A binder for this site on an acetyltransferase from Rhizobium has to solve a mixed chemical problem. Aromatic and aliphatic side chains, which tend to favor burial, lie among serines and charged groups, which need polar partners if they lose their water. All structures and binding effects described here came from computer models of the interface, and none was measured.

The target sequence was: MSFLRSGREERRLASFLAVVDDEIAGSVSCQLHQSPFPEVIRPEQRLHGYIWSVYVAEAFRRRDIALALTNRAVDYLKSIGCTTAVIHASDAGEPVYRSVGFELAKEMRLKFPAK

The starting design, an 82-residue minibinder, was: GKKPLVEVERGGLKVEFDGKTMRNFLDDKEIDSFKADLNDPEEDLHRMAGAFMFAALKFGRDIEKIANSIFSIERELMEKLN

Backbone model:
């Protein structure tokens, strides 16, 4: 029997807009993180949310817009039961995320060669 | 206008990369353009994803479908560059 795994990666994707003077100035998207943790770790103890697009239009490039968007995404992730929020920080974004309370973590990557 | 080195299109989203500049289009409208170094692509792909989601939200597109298209574009773009 073949099956389609609908909902196996139910990611609870949400996106939020920042509006300034009736113009859309930026956005953020976030979802449940596909966790590498063993199934023995219960979600109430460790459930990661991922913020994967914080974008501010060039005309509105201000630290407070990115900060506000990040906080909104964090609030959403908390509301759906996440115990941790994870973000990939650019050099430009890192000060904003530190001001929210993000700290650097020890993720290491090994990139396999292309075929 | 020269032909891009790589062009990928999915669900109304299009990316053109000429070896230096990535240009992003939603429904044939250029919505972002930036210098990209795809030897270490993660930040460039995050910028691309952010620009598309921003434009999609601005123009009222279905964010689930747009997110899926973005992930598909990321996969194909990396395949074509290797």
């Amino acid at each position: 029997m073949s099956f389609l795994r609908s909902g196996r990666e139910e990611r609870r994707l949400a996106s939020f807009l920042a509006v300034v003077d009736d113009e859309i100035a930026g956005s953020v998207s976030c979802q449940l993180h596909q966790s590498p943790f063993p199934e023995v770790i219960r979600p109430e103890q460790r459930l990661h949310g991922y913020i994967w697009s914080v974008y501010v239009a060039e005309a509105f490039r201000r630290r407070d817009i990115a900060l506000a968007l990040t906080n909104r995404a964090v609030d959403y992730l908390k509301s759906i039961g996440c115990t941790t929020a994870v973000i990939h920080a650019s050099d430009a974004g890192e000060p904003v995320y530190r001001s929210v309370g993000f700290e650097l973590a020890k993720e290491m990557r090994l990139k396999f060669p292309a075929k | 206008g020269k032909k891009p080195l790589v062009e990928v299109e999915r669900g109304g989203l299009k990316v053109e990369f000429d070896g230096k500049t990535m240009r992003n289009f939603l429904d044939d409208k250029e919505i972002d353009s930036f210098k990209a170094d795809l030897n270490d692509p993660e930040e460039d792909l995050h910028r691309m994803a952010g620009a598309f989601m921003f434009a999609a939200l601005k123009f009222g597109r279905d964010i689930e479908k747009i997110a899926n298209s973005i992930f598909s574009i990321e996969r194909e773009l990396m395949e074509k560059l290797n």

The binder met the target mainly through two helices. On helix 1, F54 lay against target residues I24 to S27, Y55 and A57, while H46 hydrogen-bonded to target Y50 and E42 formed a salt bridge with target R109. On helix 2, E64 and N68 engaged target R11. Binder A49, M53, A67 and F71, drawn from both helices, gathered around target W52. Each mutant was made from, and compared with, the best design so far, called the template.

The first mutant, D32L/I63Y/E64W, was predicted to destabilize the complex severely. In the template, I63 and E64 of helix 2 rested on target L13, and E64 also held target R11 through a salt bridge and a backbone hydrogen bond. D32, on strand 4, only grazed target Y55. The mutant could not be placed reliably, so its contacts were unknown. Losing the charge pair while adding bulky rings was a plausible cause, though the mutations were not separated.

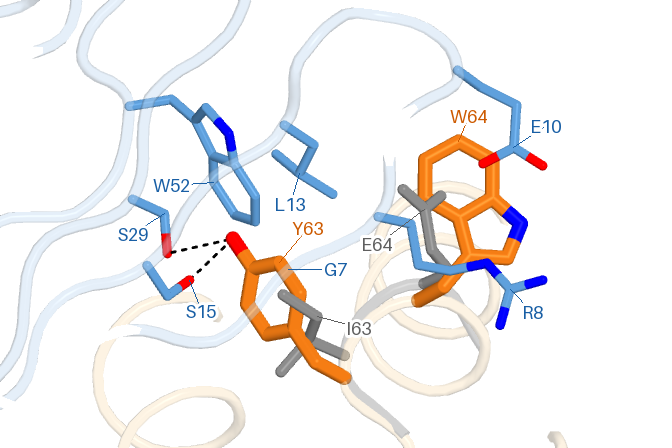
Binder mutations I63Y and E64W near target R8, L13, S15 and W52, with old side chains in gray, new ones in orange and target residues in blue. Dashes in these pictures mark polar contacts in a single prediction; the text goes by what most predictions agree on, which may be fewer bonds.

With S33A, predicted binding was essentially unchanged. Neither serine nor alanine at this strand 4 position kept a lasting contact with the target, so removing the hydroxyl had little to disturb. The starting design remained the template.

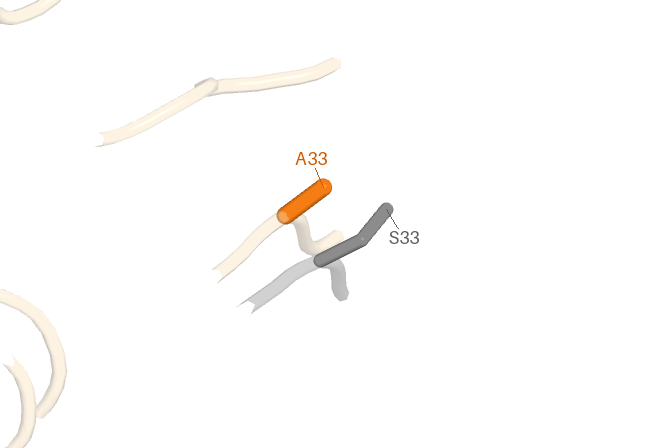
Binder mutation S33A, with no target residue near enough to be drawn.

A49M was predicted to stabilize the complex. This helix 1 position touched target W52 both before and after the mutation. Methionine is longer than alanine and flexible enough to follow the face of an indole ring, so it probably covered the same partner more fully. This mutant became the template.

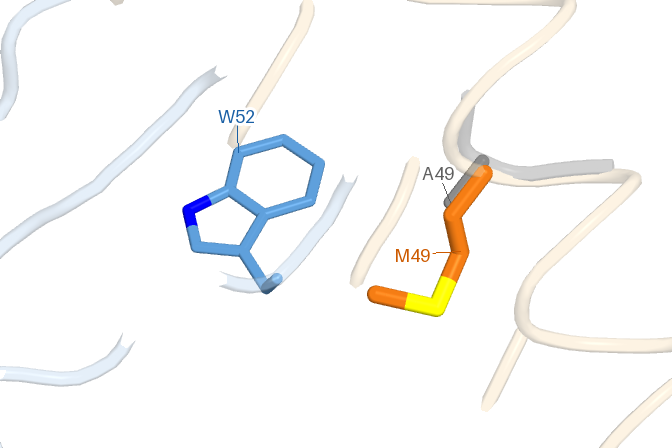
Binder mutation A49M beside target W52.

E43D/F52L/I63E outperformed that template in silico. On helix 1, E43 had hydrogen-bonded to the backbone of target D91, but at the price of bringing like charges together. The shorter D43 avoided that encounter, kept the contact with target S90 and hydrogen-bonded to target H88. On helix 2, E63 still lay against target L13, and it added contact with target A14 and S15, including hydrogen bonds to the serine's side chain and backbone. Binder position 52 had no persistent partner in either form.

Elsewhere, binder E64 lost its backbone hydrogen bond with target R11 and came near the like-charged target E9, and binder I70 left target W52. The new polar contacts may have outweighed these costs. All three mutations were carried forward.

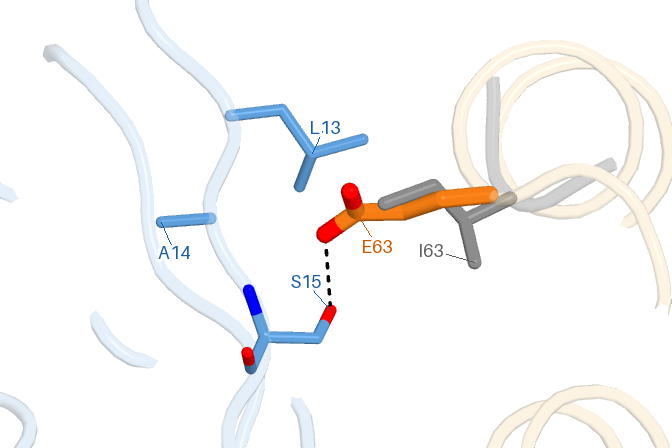
Binder mutation I63E with target L13, A14 and S15.

Predicted binding was reduced by E42D/H46Y/E63V. The helix 1 mutations preserved their interactions: D42 still touched target H88 and paired with target R109, and Y46 kept the hydrogen bond to target Y50 while also leaning against that residue. V63 touched target L13 and S15, but the hydrogen bonds to S15 were gone, as expected for a hydrocarbon side chain. That loss may have contributed, although a poorer fit at binder position 42 or 46 could not be excluded. The template was kept.

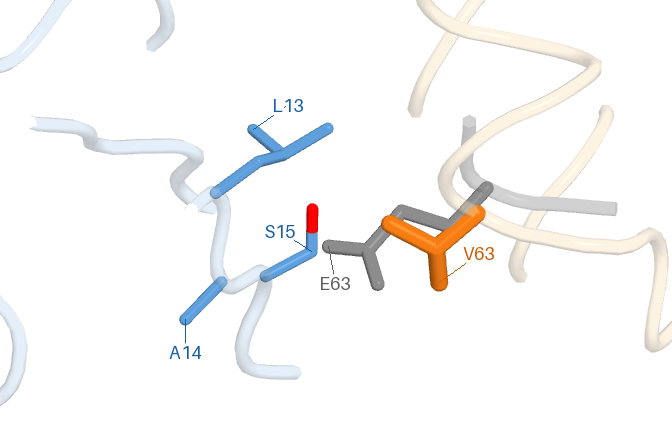
Binder mutation E63V with target L13, A14 and S15.

K3P performed about as well as the template in silico. This loop position had no stable contact with the target as either lysine or proline. Binder E42 gained packing against target R109, and binder E64 moved away from target E9, but these shifts brought no clear benefit and the mutation was not retained.

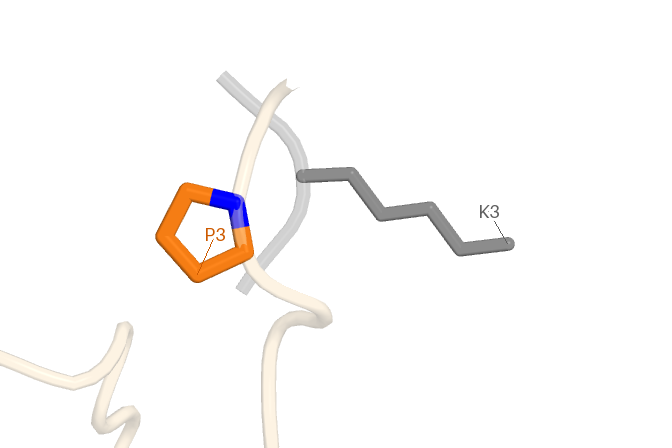
Binder mutation K3P, with the old binder superimposed on the new pose and no target residue close enough to draw.

H46N/F54I/L81F was predicted to impair binding greatly. On helix 1, N46 touched target S53 in place of the histidine's partners, target Y50 and H88. I54 stayed in the phenylalanine's patch but no longer reached target A25 or A57. Near the end of helix 2, F81 lost the leucine's faint contact with target A114.

Other interactions went too, including the salt bridge from binder E42 to target R109 and the hydrogen bond from binder D43 to target H88, while binder D40 settled against target D91 despite their like charges. Replacing both rings on helix 1 may have changed how the helix sat.

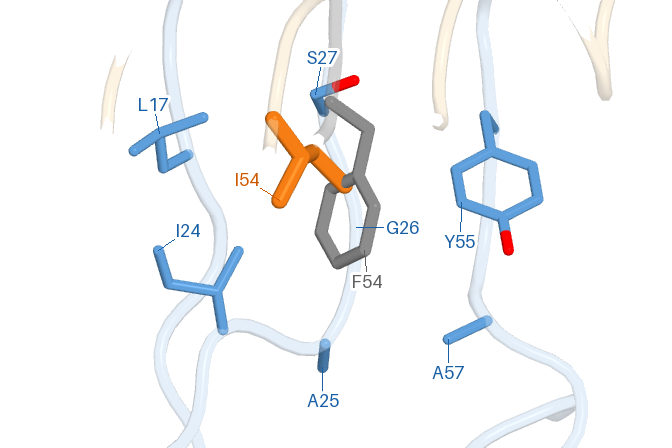
Binder mutation F54I among target I24, A25, G26, S27, Y55 and A57.

H46F/L57T/F71L underperformed by a wide margin in silico. No dependable pose emerged, leaving only the old contacts to reason from. Phenylalanine could not supply the hydrogen bond that binder H46 had made to target Y50. Threonine offered less nonpolar surface than binder L57 had laid on target S15 and L17, and leucine lacked the ring that F71, on helix 2, had set against target Q31 and W52. Any of these might have mattered.

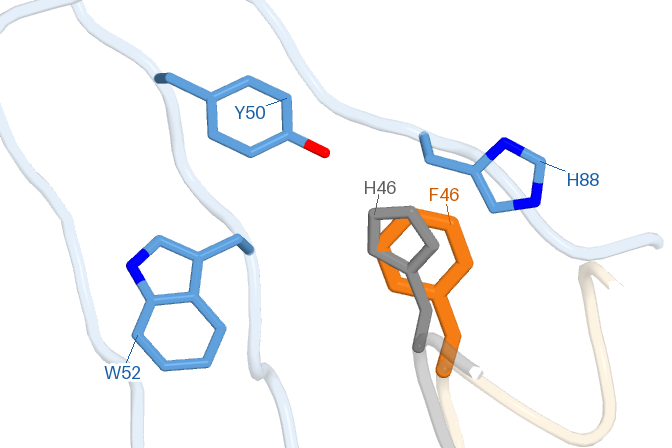
Binder mutation H46F near target Y50, W52 and H88.

For D32E/N39D/E42I, predicted binding was sharply reduced. Binder N39, in a loop, had made a backbone hydrogen bond with target K111, which D39 did not maintain. I42 could not form the salt bridge with target R109 and only brushed that residue and target H88. Binder E32 lost a marginal contact with target Y55. The missing polar links to the target's basic residues offered the likeliest explanation.

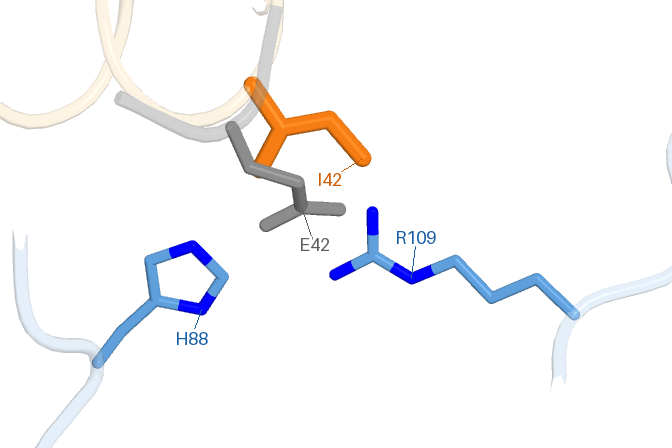
Binder mutation E42I beside target H88 and R109.

P41L/E63K/M78R was predicted to boost binding. Neither position 41 on helix 1 nor position 78 on helix 2 made a sustained target contact, before or after. K63 kept only the contact with target L13, giving up the hydrogen bonds to target S15. Meanwhile, binder E64 regained its backbone hydrogen bond with target R11 and drew away from target E9, and binder I70 returned to target W52.

Helix 2 may therefore have been better seated, and replacing proline may have steadied helix 1, but no single mutation could be credited. The hydrogen bonds to target S15 were evidently dispensable in this combination, which became the new template.

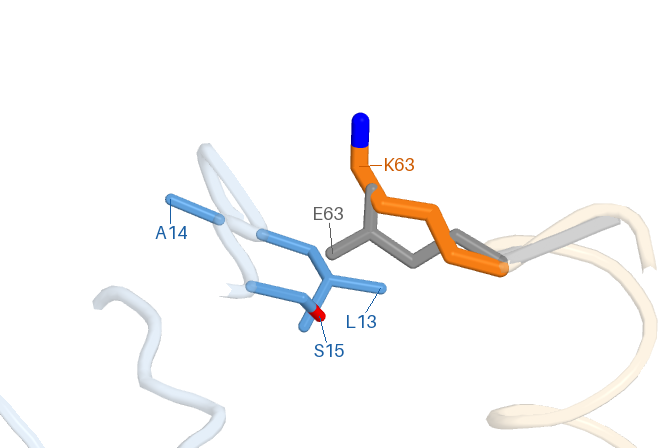
Binder mutation E63K with target L13, A14 and S15.

The single mutation G50V was predicted to destabilize the complex strongly. G50, on helix 1, had made only glancing contact with target S53 and Y55, yet the valine mutant had no credible bound arrangement. A glycine with little contact can matter because of the room it leaves. A branched side chain here probably kept the helix from approaching the target closely.

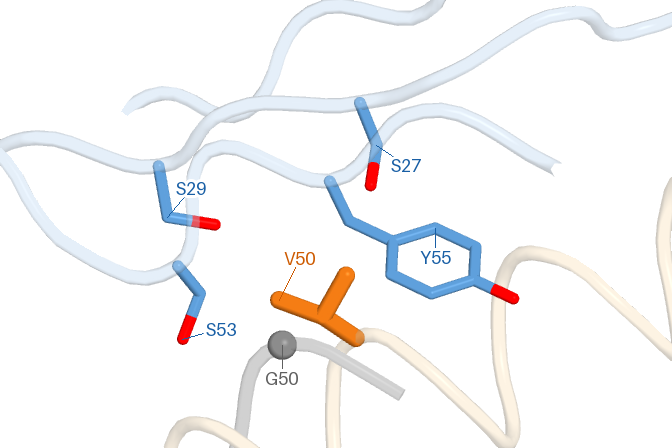
Binder mutation G50V facing target S27, S29, S53 and Y55.

E42I/R47Y/E64D was predicted to diminish binding. Binder Y47 removed the arginine's proximity to the like-charged target R61 and gained contact with target Y55, both seemingly favorable. However, I42 lost the salt bridge to target R109 while still touching it. D64 kept its bonds with target R11 but exchanged target L13 for R8, and binder D43 slipped off target S90. The lost salt bridge was a reasonable suspect, since the earlier mutant containing E42I had also underperformed.

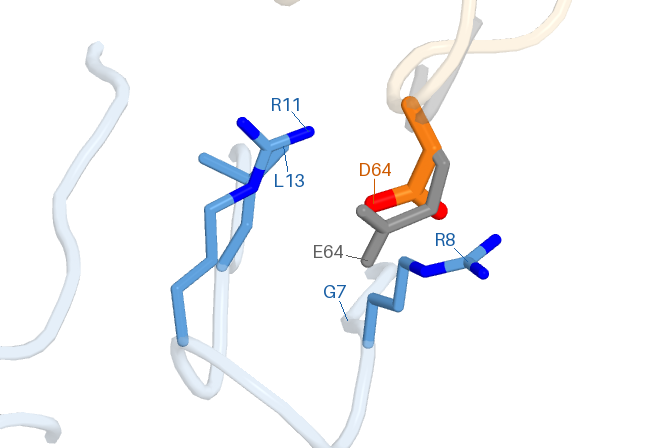
Binder mutation E64D with target G7, R8, R11 and L13.

Predicted binding fell steeply with L38A/G50Q/E64Q. The mutant's placement was too uncertain to assign contacts. In the template, loop residue L38 had only skimmed target K111, whereas E64 had supplied a charge for target R11 that glutamine lacks. Q50 also put a side chain where valine had been poorly tolerated, so crowding was again plausible, perhaps compounded by the missing salt bridge.

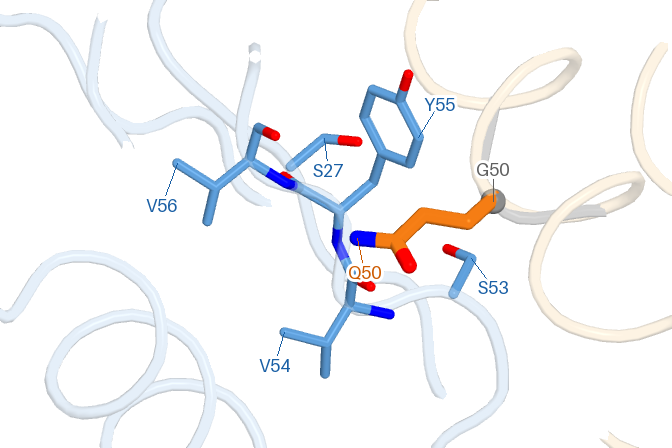
Binder mutation G50Q, superimposed on the earlier design's pose, near target S27, S53, V54, Y55 and V56.

F54R, on its own, was predicted to impair binding drastically. The phenylalanine had covered target I24, A25, G26, Y55 and A57, and with arginine no trustworthy pose was found. Burying a charge on this largely nonpolar patch would mean stripping away its water with little compensation, which probably added to the cost of losing the ring.

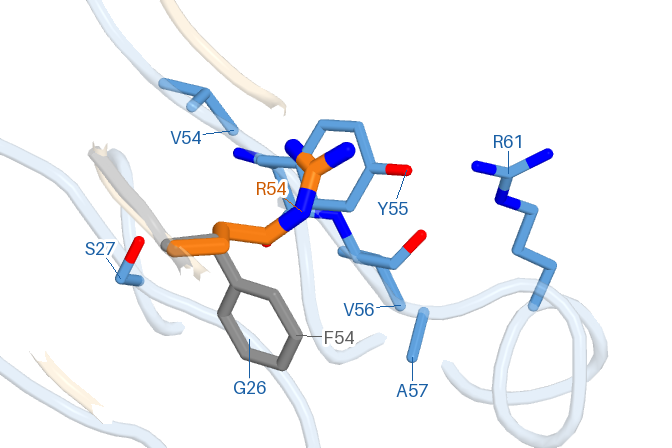
Binder mutation F54R, overlaid on the earlier design's pose, with target G26, S27, Y55, A57 and R61.

E42R/L57R/A67Q fell far short of the template in silico. It too lacked a well-defined pose, but each mutation ran against the local chemistry. R42 reversed the charge that had complemented target R109. R57 put a charged group where leucine had met target S15 and L17, and Q67, on helix 2, placed a larger, polar side chain where alanine had fitted against target W52. Their separate costs could not be resolved.

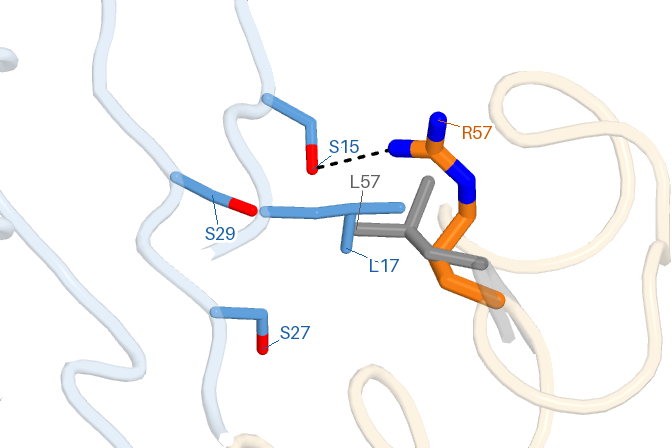
Binder mutation L57R near target S15, L17, S27 and S29.

R47A/A51T/M53R was predicted to destabilize the complex greatly. All three positions lay on helix 1, and the new contacts could not be modelled with confidence. Removing binder R47 should have eased repulsion from target R61. However, threonine added a branch where binder A51 had met target Y55, and arginine brought charge where binder M53 had lain on target W52 and S53. Disrupted packing at those positions seemed the more likely cause.

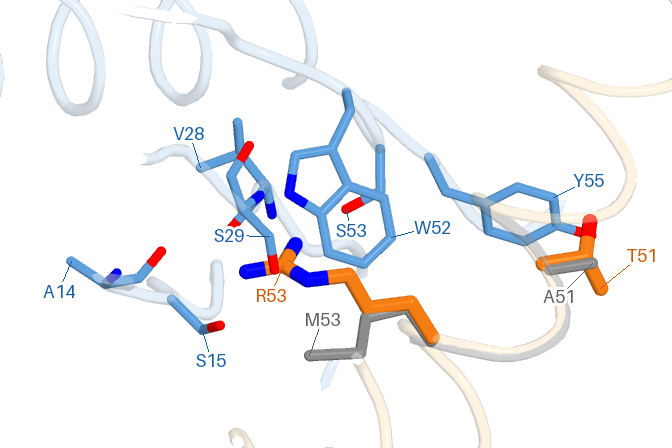
Binder mutations M53R and A51T, overlaid on the earlier design's pose, with target S15, S29, W52, S53 and Y55.

The best design overall was the template established by P41L/E63K/M78R, which differed from the start by P41L/E43D/A49M/F52L/I63K/M78R. Its predicted binding was much improved over the starting design, and its interface was modelled with confidence.

Its sequence was: GKKPLVEVERGGLKVEFDGKTMRNFLDDKEIDSFKADLNDLEDDLHRMMGALMFAALKFGRDKEKIANSIFSIERELREKLN

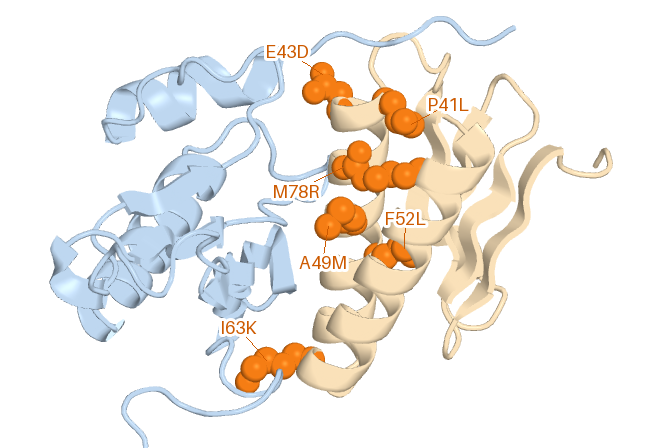
The whole final complex, with the target in pale blue, the binder in pale orange and the side chains that differ from the start as orange spheres.

Taken together, the predictions favored a close-fitting nonpolar center. Binder F54 supplied a ring for the patch around target I24 and Y55, with binder L57 covering target L17. Binder M49, M53, A67, I70 and F71 surrounded target W52, and methionine at 49 was the only gain traced to a single mutation. Glycine was favored at binder position 50 and, less certainly, alanine at 51.

Around that center, the predictions favored matched polar groups on the binder: an acid at 42 for target R109, aspartate at 43 for target H88, histidine at 46 for target Y50, and E64 with N68 for target R11. These preferences rested on contacts and combined mutations, and binder position 63 accommodated either charge in improved designs. The changes to avoid, by the same predictions, were adding bulk at 50, putting charge at 54 or probably elsewhere in the nonpolar center, and removing the acids that paired with the target's arginines.